# Design review of a nanobody against a TfoX N-terminal domain-containing protein

A helical glutamate stands out on the TfoX N-terminal domain-containing protein from Nocardiaceae, offering a negative charge right beside a patch of aromatic and small residues. This review follows a nanobody (VHH) designed against that site. Every structure and binding outcome here was computed, and none was measured.

Target sequence: MAYDELLADRIRDALRDQESLREQKMFGGLAFMVRDRMVVCVGTENRALLVRVDGVREPEYLQLDGAHHAVMGKGRSMGEGWITVDAEALTSEQALQFWVGAALEHHADT

Starting nanobody sequence: QVQLVESGGGLVQAEGSLRLSCLVSGDTSSGFAMGWYRQAPGKQREFVARIGILGNLDYADSVRGRFTISKDNSKKTLYLQMGSLQPEDTAVYYCRLISYGSYWGQGTQVTVSS

A model of the two together, with the target as the first chain:
Amino acid sequence: MAYDELLADRIRDALRDQESLREQKMFGGLAFMVRDRMVVCVGTENRALLVRVDGVREPEYLQLDGAHHAVMGKGRSMGEGWITVDAEALTSEQALQFWVGAALEHHADT
Amino acid sequence: QVQLVESGGGLVQAEGSLRLSCLVSGDTSSGFAMGWYRQAPGKQREFVARIGILGNLDYADSVRGRFTISKDNSKKTLYLQMGSLQPEDTAVYYCRLISYGSYWGQGTQVTVSS
Repeated sequence: MAYDELLADRIRDALRDQESLREQKMFGGLAFMVRDRMVVCVGTENRALLVRVDGVREPEYLQLDGAHHAVMGKGRSMGEGWITVDAEALTSEQALQFWVGAALEHHADT
Repeated sequence: QVQLVESGGGLVQAEGSLRLSCLVSGDTSSGFAMGWYRQAPGKQREFVARIGILGNLDYADSVRGRFTISKDNSKKTLYLQMGSLQPEDTAVYYCRLISYGSYWGQGTQVTVSS
């Protein structure tokens, strides 16, 4: 298993009402796609959740507990607005709802 | 279940003002983004204003400086204060809530006469 199955179940439940939801392996984890665009990706233990947020607001998101600018292998940036959230920061439902909501807010504008 | 009910629309003269309200009811126990959209006859629905999940305020360029979005959490109400109204602001205005789902109100008509 390359991804956290319990977190994936929580994400699947959170997105159940989204149009054209499907799951796809990406970035070494499990991406959740709405209308063929990624909302979030459930990753490994050191990158529990990958989200795309509005890049203009990335500095504000990065101040939040467990949030890090997303990098690829060898430390290369994934680009503006790509954030990983540590598993420890996602234990509460409120925290999960916030990050999924931030991703959905960005996704709604695309 | 979440329900959104808009009110405050009507007929107003150019350069006039209106305040739209959106009453939110149902299970809204967590953070979310809320906003206003509008649809003029024969056009696609377009973004007007939003309070983002971080509390940030965003406006479409066409309304920036004339419209103000706000909310009152104790009344579970989202507001849009519209000033310096012009005929091109004529549209049905919709309230939207973005959470795990996406919810829309029924819309309220705003008509600006010249």

Numbering runs sequentially along each chain, not by an antibody scheme. In the starting model that glutamate, target E105, met the binder's CDR1 and CDR2. CDR2 also covered target Y61 and F98, while CDR3 lay against target A14, Q97, V100 and L104. Each trial mutated the baseline, meaning the best design up to that point.

Trial 1. I53L/N56L/D58S/Y100I changed both CDR2 and CDR3. Binder I53 had packed on target Y61, F98, G101 and A102, while binder N56 and D58 met target R57, the latter through a salt bridge. Binder Y100 had rested on target A14, Q97 and V100 and hydrogen-bonded to Q18, E93 and Q97. The variant was predicted to be a much weaker binder than the baseline. It had no reliable pose, and the loss could not be assigned to any one mutation.

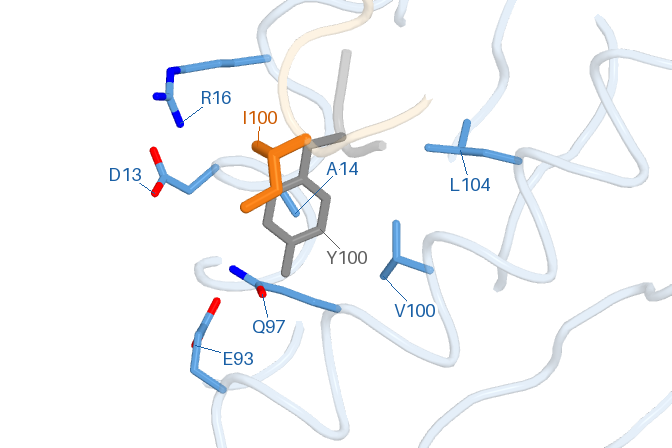
Y100I near target A14, E93, Q97 and V100, with the old side chain gray, the new one orange and target residues blue. Dashes in these pictures mark polar contacts in a single prediction; the text goes by what most predictions agree on, which may be fewer bonds.

Trial 2. I53W put a large aromatic in place of the isoleucine that sat among target Y61, F98, G101 and A102, with its backbone hydrogen-bonded to E105. This binder was predicted to underperform the baseline by a wide margin. The model could not place it with confidence. Glycine and alanine leave a shallow hollow on a helix, and this one probably could not take an indole ring.

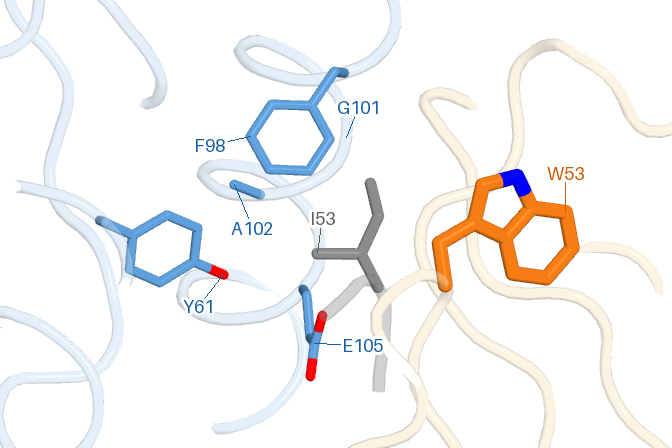
I53W laid onto the earlier design's pose, with target Y61, F98, G101, A102 and E105.

Trial 3. L54W enlarged the neighboring CDR2 leucine, which had packed against target R57, E60, Y61 and F98. The computed binding outlook was strongly negative. No dependable complex emerged. Aromatic neighbors can suit tryptophan, but this space seemed to be shaped for a leucine.

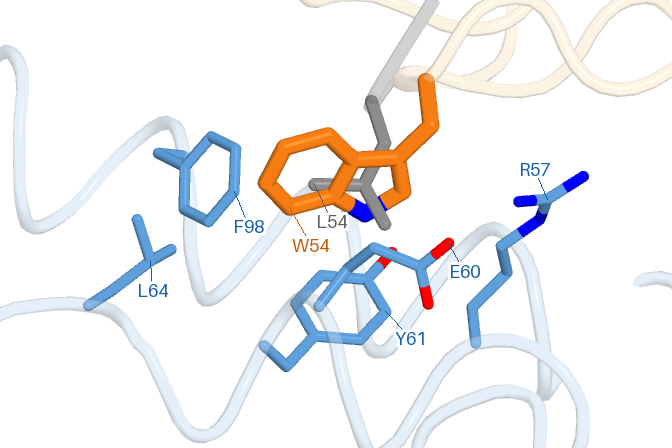
L54W beside target R57, E60, Y61, L64 and F98.

Trial 4. I53S/L54V/Y100F/G101S shrank both hydrophobic CDR2 residues facing target Y61 and F98. It also removed the hydroxyl from binder Y100, which lay near target E93, and added a side chain at binder G101, which had grazed target Q18. I read the prediction as a large loss for binding. The pose became uncertain. Reduced packing in CDR2 was a plausible cause, though this trial could not separate it from the CDR3 mutations.

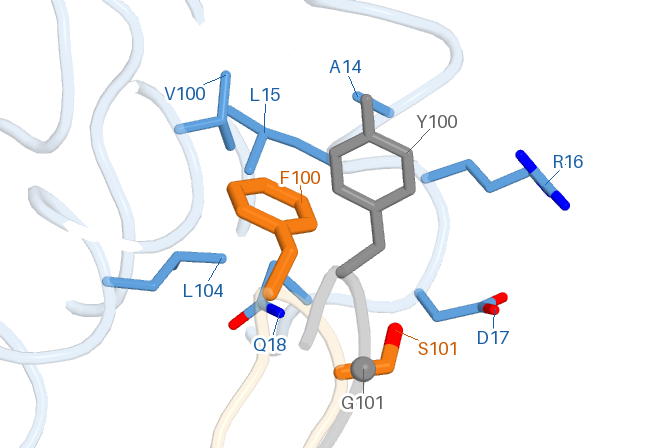
Y100F and G101S laid onto the earlier design's pose, near target A14, Q18, V100 and L104.

Trial 5. I98L moved the branch point of a CDR3 side chain that had packed on target L104. In the modelled complex, the variant bound about as favorably as the baseline, which was kept. Binder L98 only brushed target A108, while binder F32 came to pack on target G101, L104 and E105. Binder A33 lost target E105, L54 lost target R57, and Y100 lost its hydrogen bond to target E93. The gains and losses apparently balanced.

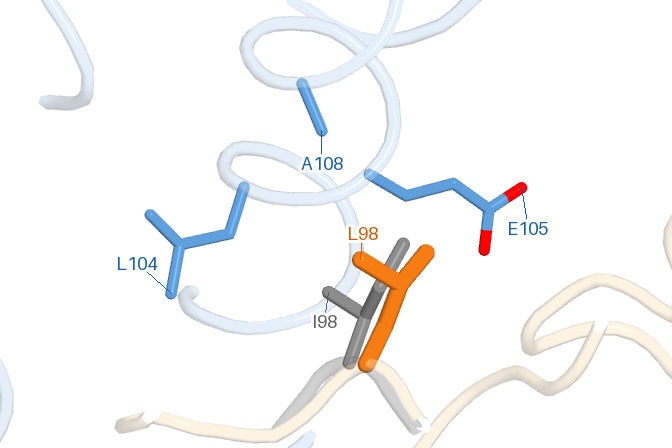
I98L with target L104, E105 and A108.

Trial 6. I98K placed a positive charge where the isoleucine had touched target L104. It yielded a much looser binder in the prediction. No credible docked arrangement was found. Although target E105 was close, a flexible, charged lysine was probably a poor substitute for a compact hydrophobic group against leucine.

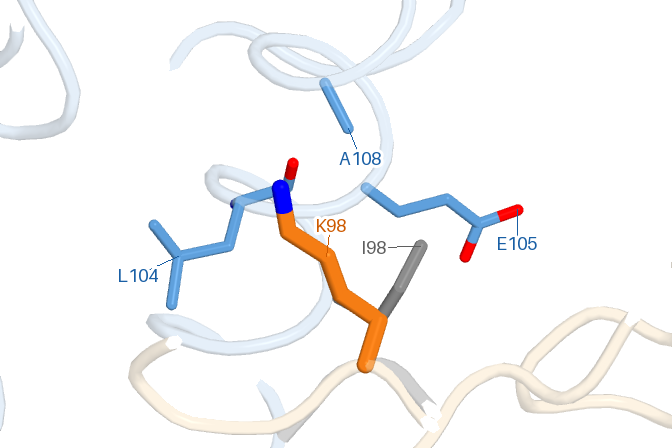
I98K laid onto the earlier design's pose, with target L104, E105 and A108.

Trial 7. I98M kept the residue facing target L104 hydrophobic but made it longer and unbranched. The variant was predicted to be far weaker than the baseline. Its position on the target was unresolved. Since leucine had been tolerated and lysine had not, the position seemed to need a compact, branched shape as well as hydrophobicity.

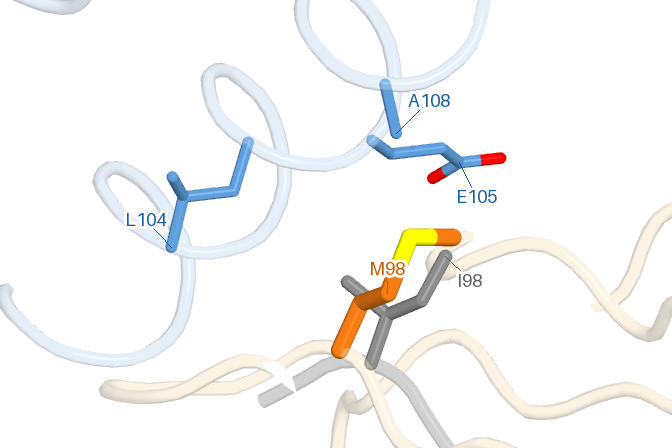
I98M next to target L104, E105 and A108.

Trial 8. I53L, now alone, swapped the isoleucine against target Y61, F98, G101 and A102 for its isomer. This binder fell far short of the baseline in predicted binding. It did not settle into a trustworthy pose. With volume unchanged, shape was the likely cause: isoleucine branches next to the backbone, which may fit the hollow and steady the loop. This mutation could by itself have accounted for trial 1.

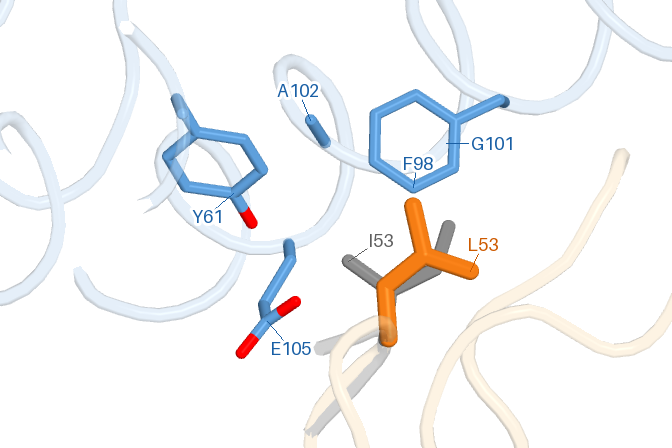
I53L among target Y61, F98, G101, A102 and E105.

Trial 9. A33M lengthened a small CDR1 residue that had packed on target E105. The predicted outlook for binding was negative, though less severely than in the earlier losses. The model offered no firm placement. Methionine may have crowded the glutamate, which also formed a salt bridge with binder R50.

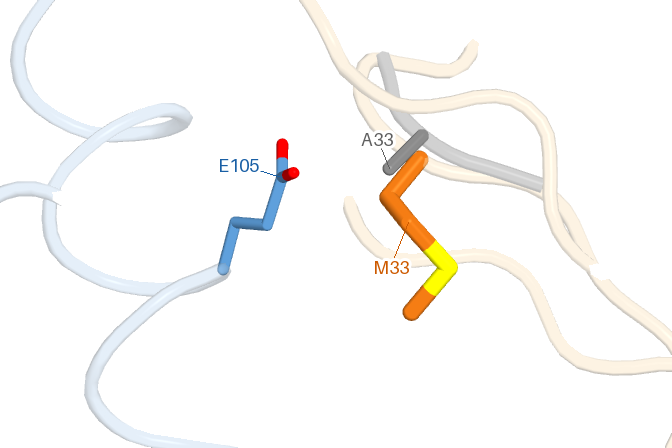
A33M facing target E105.

Trial 10. L54Y tried a smaller, more polar aromatic than tryptophan where leucine had met target R57, E60, Y61 and F98. To my eye, the computed result was a heavy loss for binding. The binding mode could not be pinned down. Together with L54W, this suggested that a rigid ring did not fit the space.

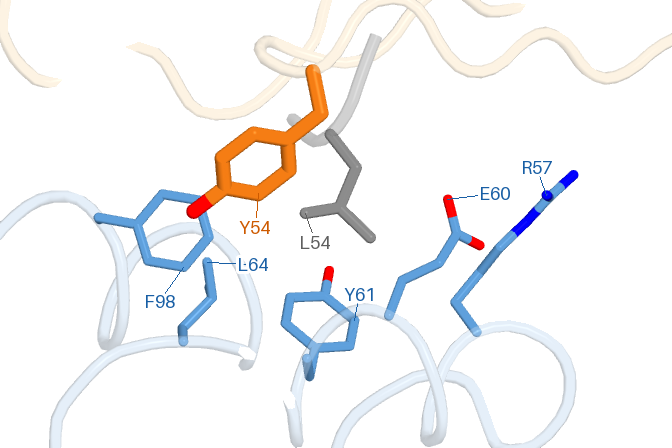
L54Y laid onto the earlier design's pose, with target R57, E60, Y61, L64 and F98.

Trial 11. A33Y/R50K/I98F/G101K put aromatics at the binder positions touching target E105 and L104. It also exchanged the arginine bridging target E105 and D109 for lysine, and placed another lysine where glycine had skimmed target Q18. In simulation, the variant bound far less favorably than the baseline. It lacked a convincing pose. Longer side chains at binder positions 33 and 98 had already fared poorly, making the rings plausible but unproven causes.

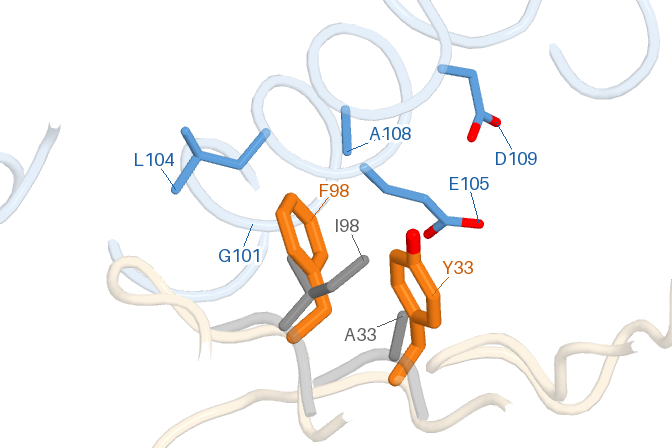
I98F and A33Y laid onto the earlier design's pose, near target G101, L104, E105, A108 and D109.

Trial 12. R50K/G52S/D58K/S99R altered the charged side of CDR2 and one CDR3 residue. Binder R50 had bridged target E105 and D109, and G52 had barely reached target E105. Binder D58 had paired with target R57 while sitting near the like charge of E105, and binder S99 had grazed target L104. The set yielded a tighter predicted binder and became the baseline. Binder K50 kept both salt bridges, S52 still only brushed target E105, and K58 had no stable partner. Binder R99 hydrogen-bonded to target A14, Q18 and Q97 and packed on L104, and binder S102 gained a hydrogen bond to target E19. Meanwhile binder I98 lost target L104, and Y100 lost target A14 and Q18. With so much rearranged, no single mutation could be credited.

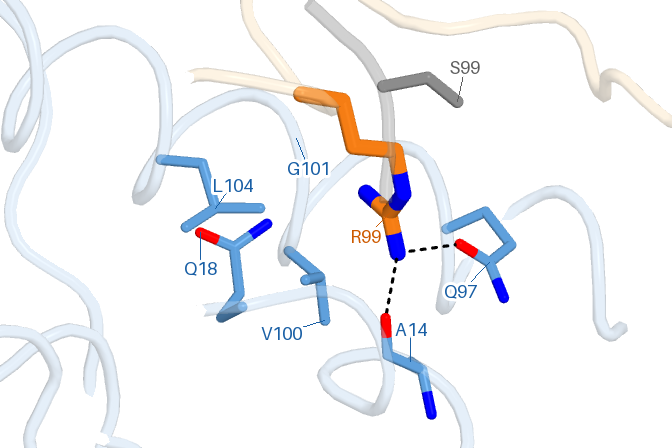
S99R with target A14, Q18, Q97, V100 and L104.

Trial 13. S30A/I98V/R99I/S102E trimmed binder S30, lightly touching target Q94 and Q97, and binder I98, now just skimming target E105 and A108. It also replaced binder R99, with its hydrogen bonds to target A14, Q18 and Q97, and binder S102, the partner of target E19. The variant was predicted to be a much weaker binder than the baseline. No pose could be trusted. Lost polar contacts or repulsion from target E19 may have contributed, but the mutations were confounded.

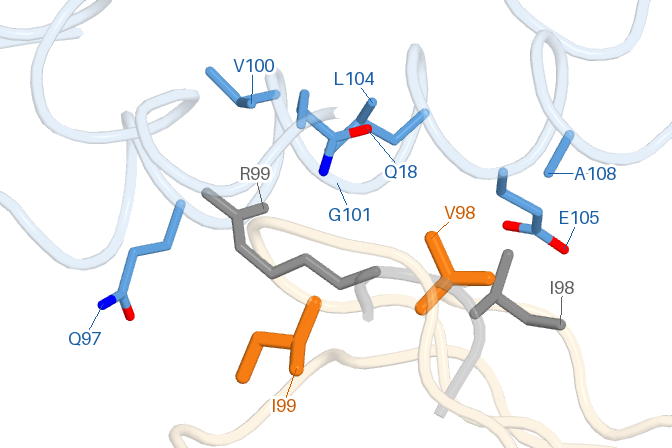
R99I and I98V near target Q18, Q97, L104, E105 and A108.

Trial 14. K58D restored the original aspartate in place of a lysine that had no lasting target contact. This binder roughly matched the baseline in predicted binding, so K58 stayed. Binder D58 recovered its salt bridge to target R57. That pair apparently added little, perhaps because water competes well for exposed charges, and D58K was unlikely to explain the gain in trial 12.

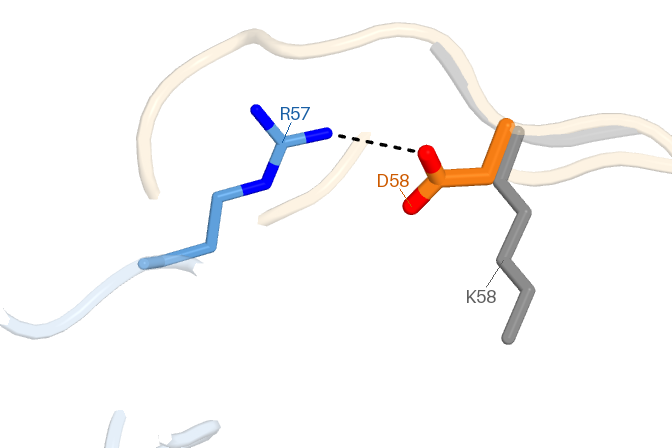
K58D opposite target R57.

Trial 15. R99S returned to serine, removing the arginine that hydrogen-bonded to target A14, Q18 and Q97 and lay on L104. The computed binding outlook was positive, and the variant became the baseline. Binder S99 only grazed target G101 and L104, and binder S102 lost target E19. However, binder I98 regained target L104, Y100 regained target A14, and S29 hydrogen-bonded to target Q97. The arginine had probably made its contacts at the expense of its neighbors' packing. This pointed to R50K, G52S or both as the source of the gain in trial 12, although they were never separated.

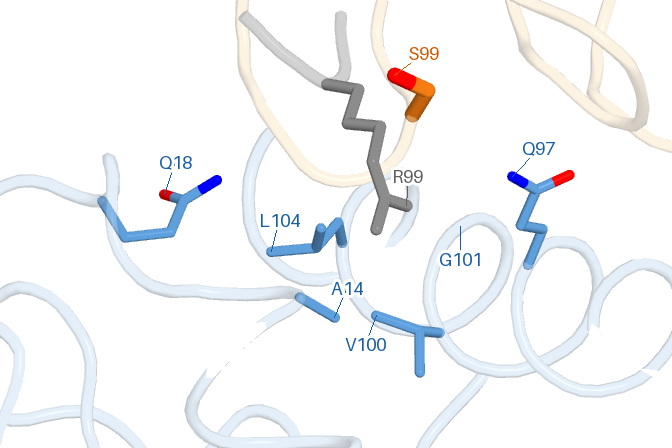
R99S beside target Q18, Q97, G101 and L104.

Trial 16. S102D added a negative charge at a CDR3 position that no longer had a steady target contact. I counted it as a predicted gain for binding, and it was carried forward. Binder D102 had no steady partner either, so the contacts did not explain the improvement.

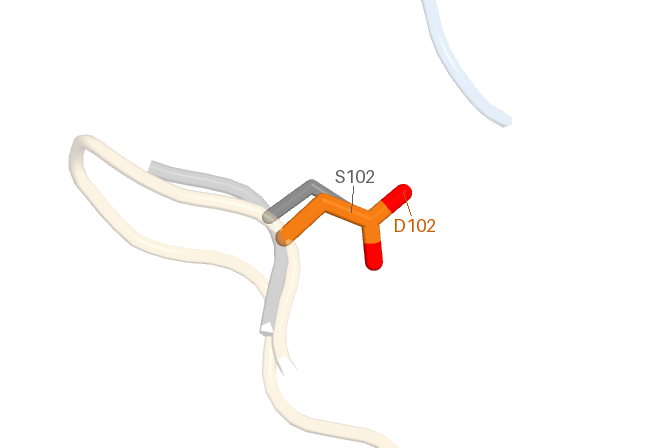
S102D, with no target residue close enough to be drawn.

Trial 17. S30H/S52D/N56V/G101I touched all three CDRs. In the baseline, binder S30 hydrogen-bonded to target Q97, and binder N56 to target R57 and E60. Binder S52 and G101 lightly touched target E105 and Q18, respectively. In the modelled complex, the variant bound much less favorably than the baseline. Its placement was unreliable. Valine cannot make asparagine's side-chain hydrogen bonds, and aspartate could repel target E105, but neither explanation was tested alone.

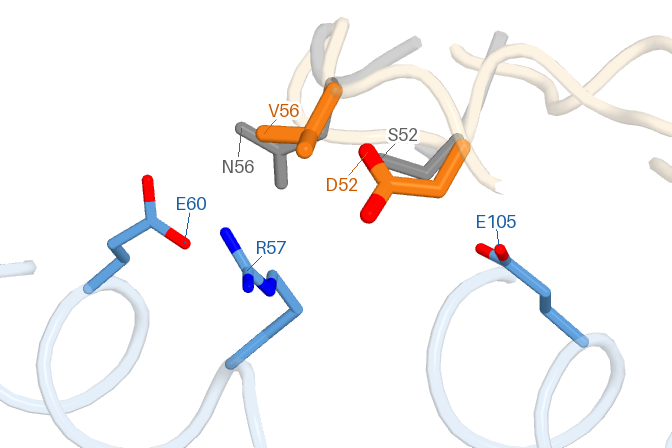
N56V and S52D near target R57, E60 and E105.

Trial 18. L54V shortened the leucine that packed on target R57, E60, Y61 and F98. It yielded a far looser binder in the prediction, and the baseline stood. Binder V54 still touched target Y61 and F98 but no longer reached R57 or E60, and a regained hydrogen bond from binder Y100 to target E93 did not compensate. With both larger and smaller residues faring poorly, leucine appeared to be the size that filled this space.

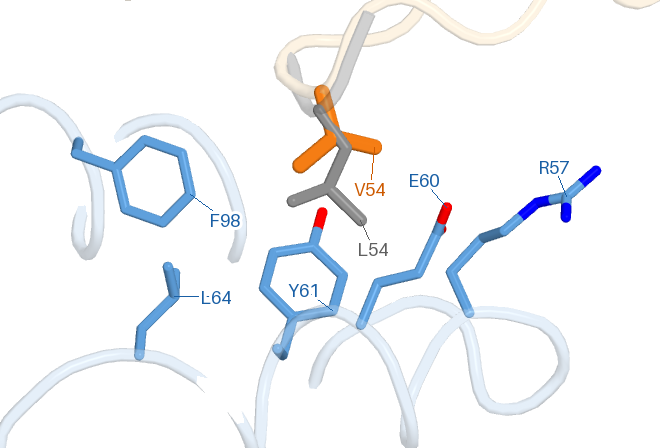
L54V with target R57, E60, Y61, L64 and F98.

The best design was the one from trial 16, carrying R50K/G52S/D58K/S102D relative to the start. It was predicted to bind far better than the starting nanobody, with a confidently modelled interface.

Final nanobody sequence: QVQLVESGGGLVQAEGSLRLSCLVSGDTSSGFAMGWYRQAPGKQREFVAKISILGNLKYADSVRGRFTISKDNSKKTLYLQMGSLQPEDTAVYYCRLISYGDYWGQGTQVTVSS

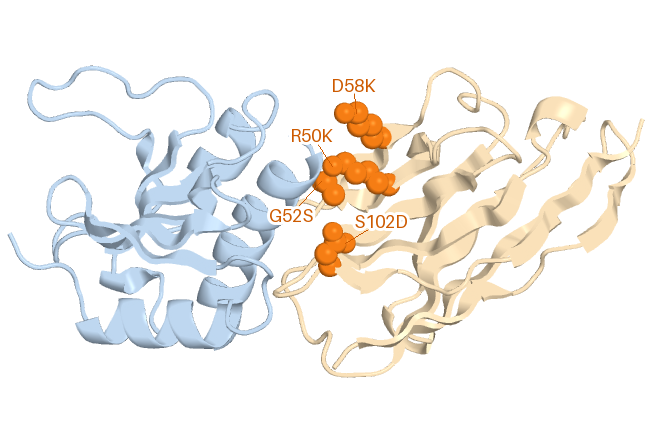
The whole final complex, with the target pale blue, the binder pale orange and the side chains that differ from the start as orange spheres.

For this target, the predictions favored closely fitted aliphatic residues: isoleucine at binder position 53 against target Y61, F98, G101 and A102, and leucine at 54 reaching from those aromatics to target R57 and E60. At binder position 98, beside target L104, they favored isoleucine or leucine. Around target E105, they favored alanine at binder position 33 and a positive charge at 50 that also reached target D109, with lysine at 50 and serine at 52 supported only as a pair.

The best model also used binder Y100 against target A14, Q18, Q97 and V100, and hydrogen bonds from binder S30 to target Q97 and from binder N56 to target R57 and E60, though none of these positions was tested alone. Serine was favored over arginine at binder position 99, aspartate helped at 102 for unclear reasons, and the charge at 58 mattered little. The predictions argued against aromatics at binder positions 53 and 54, leucine at 53, valine at 54, long unbranched side chains at 33 and 98, and new hydrogen bonds gained at the cost of existing packing.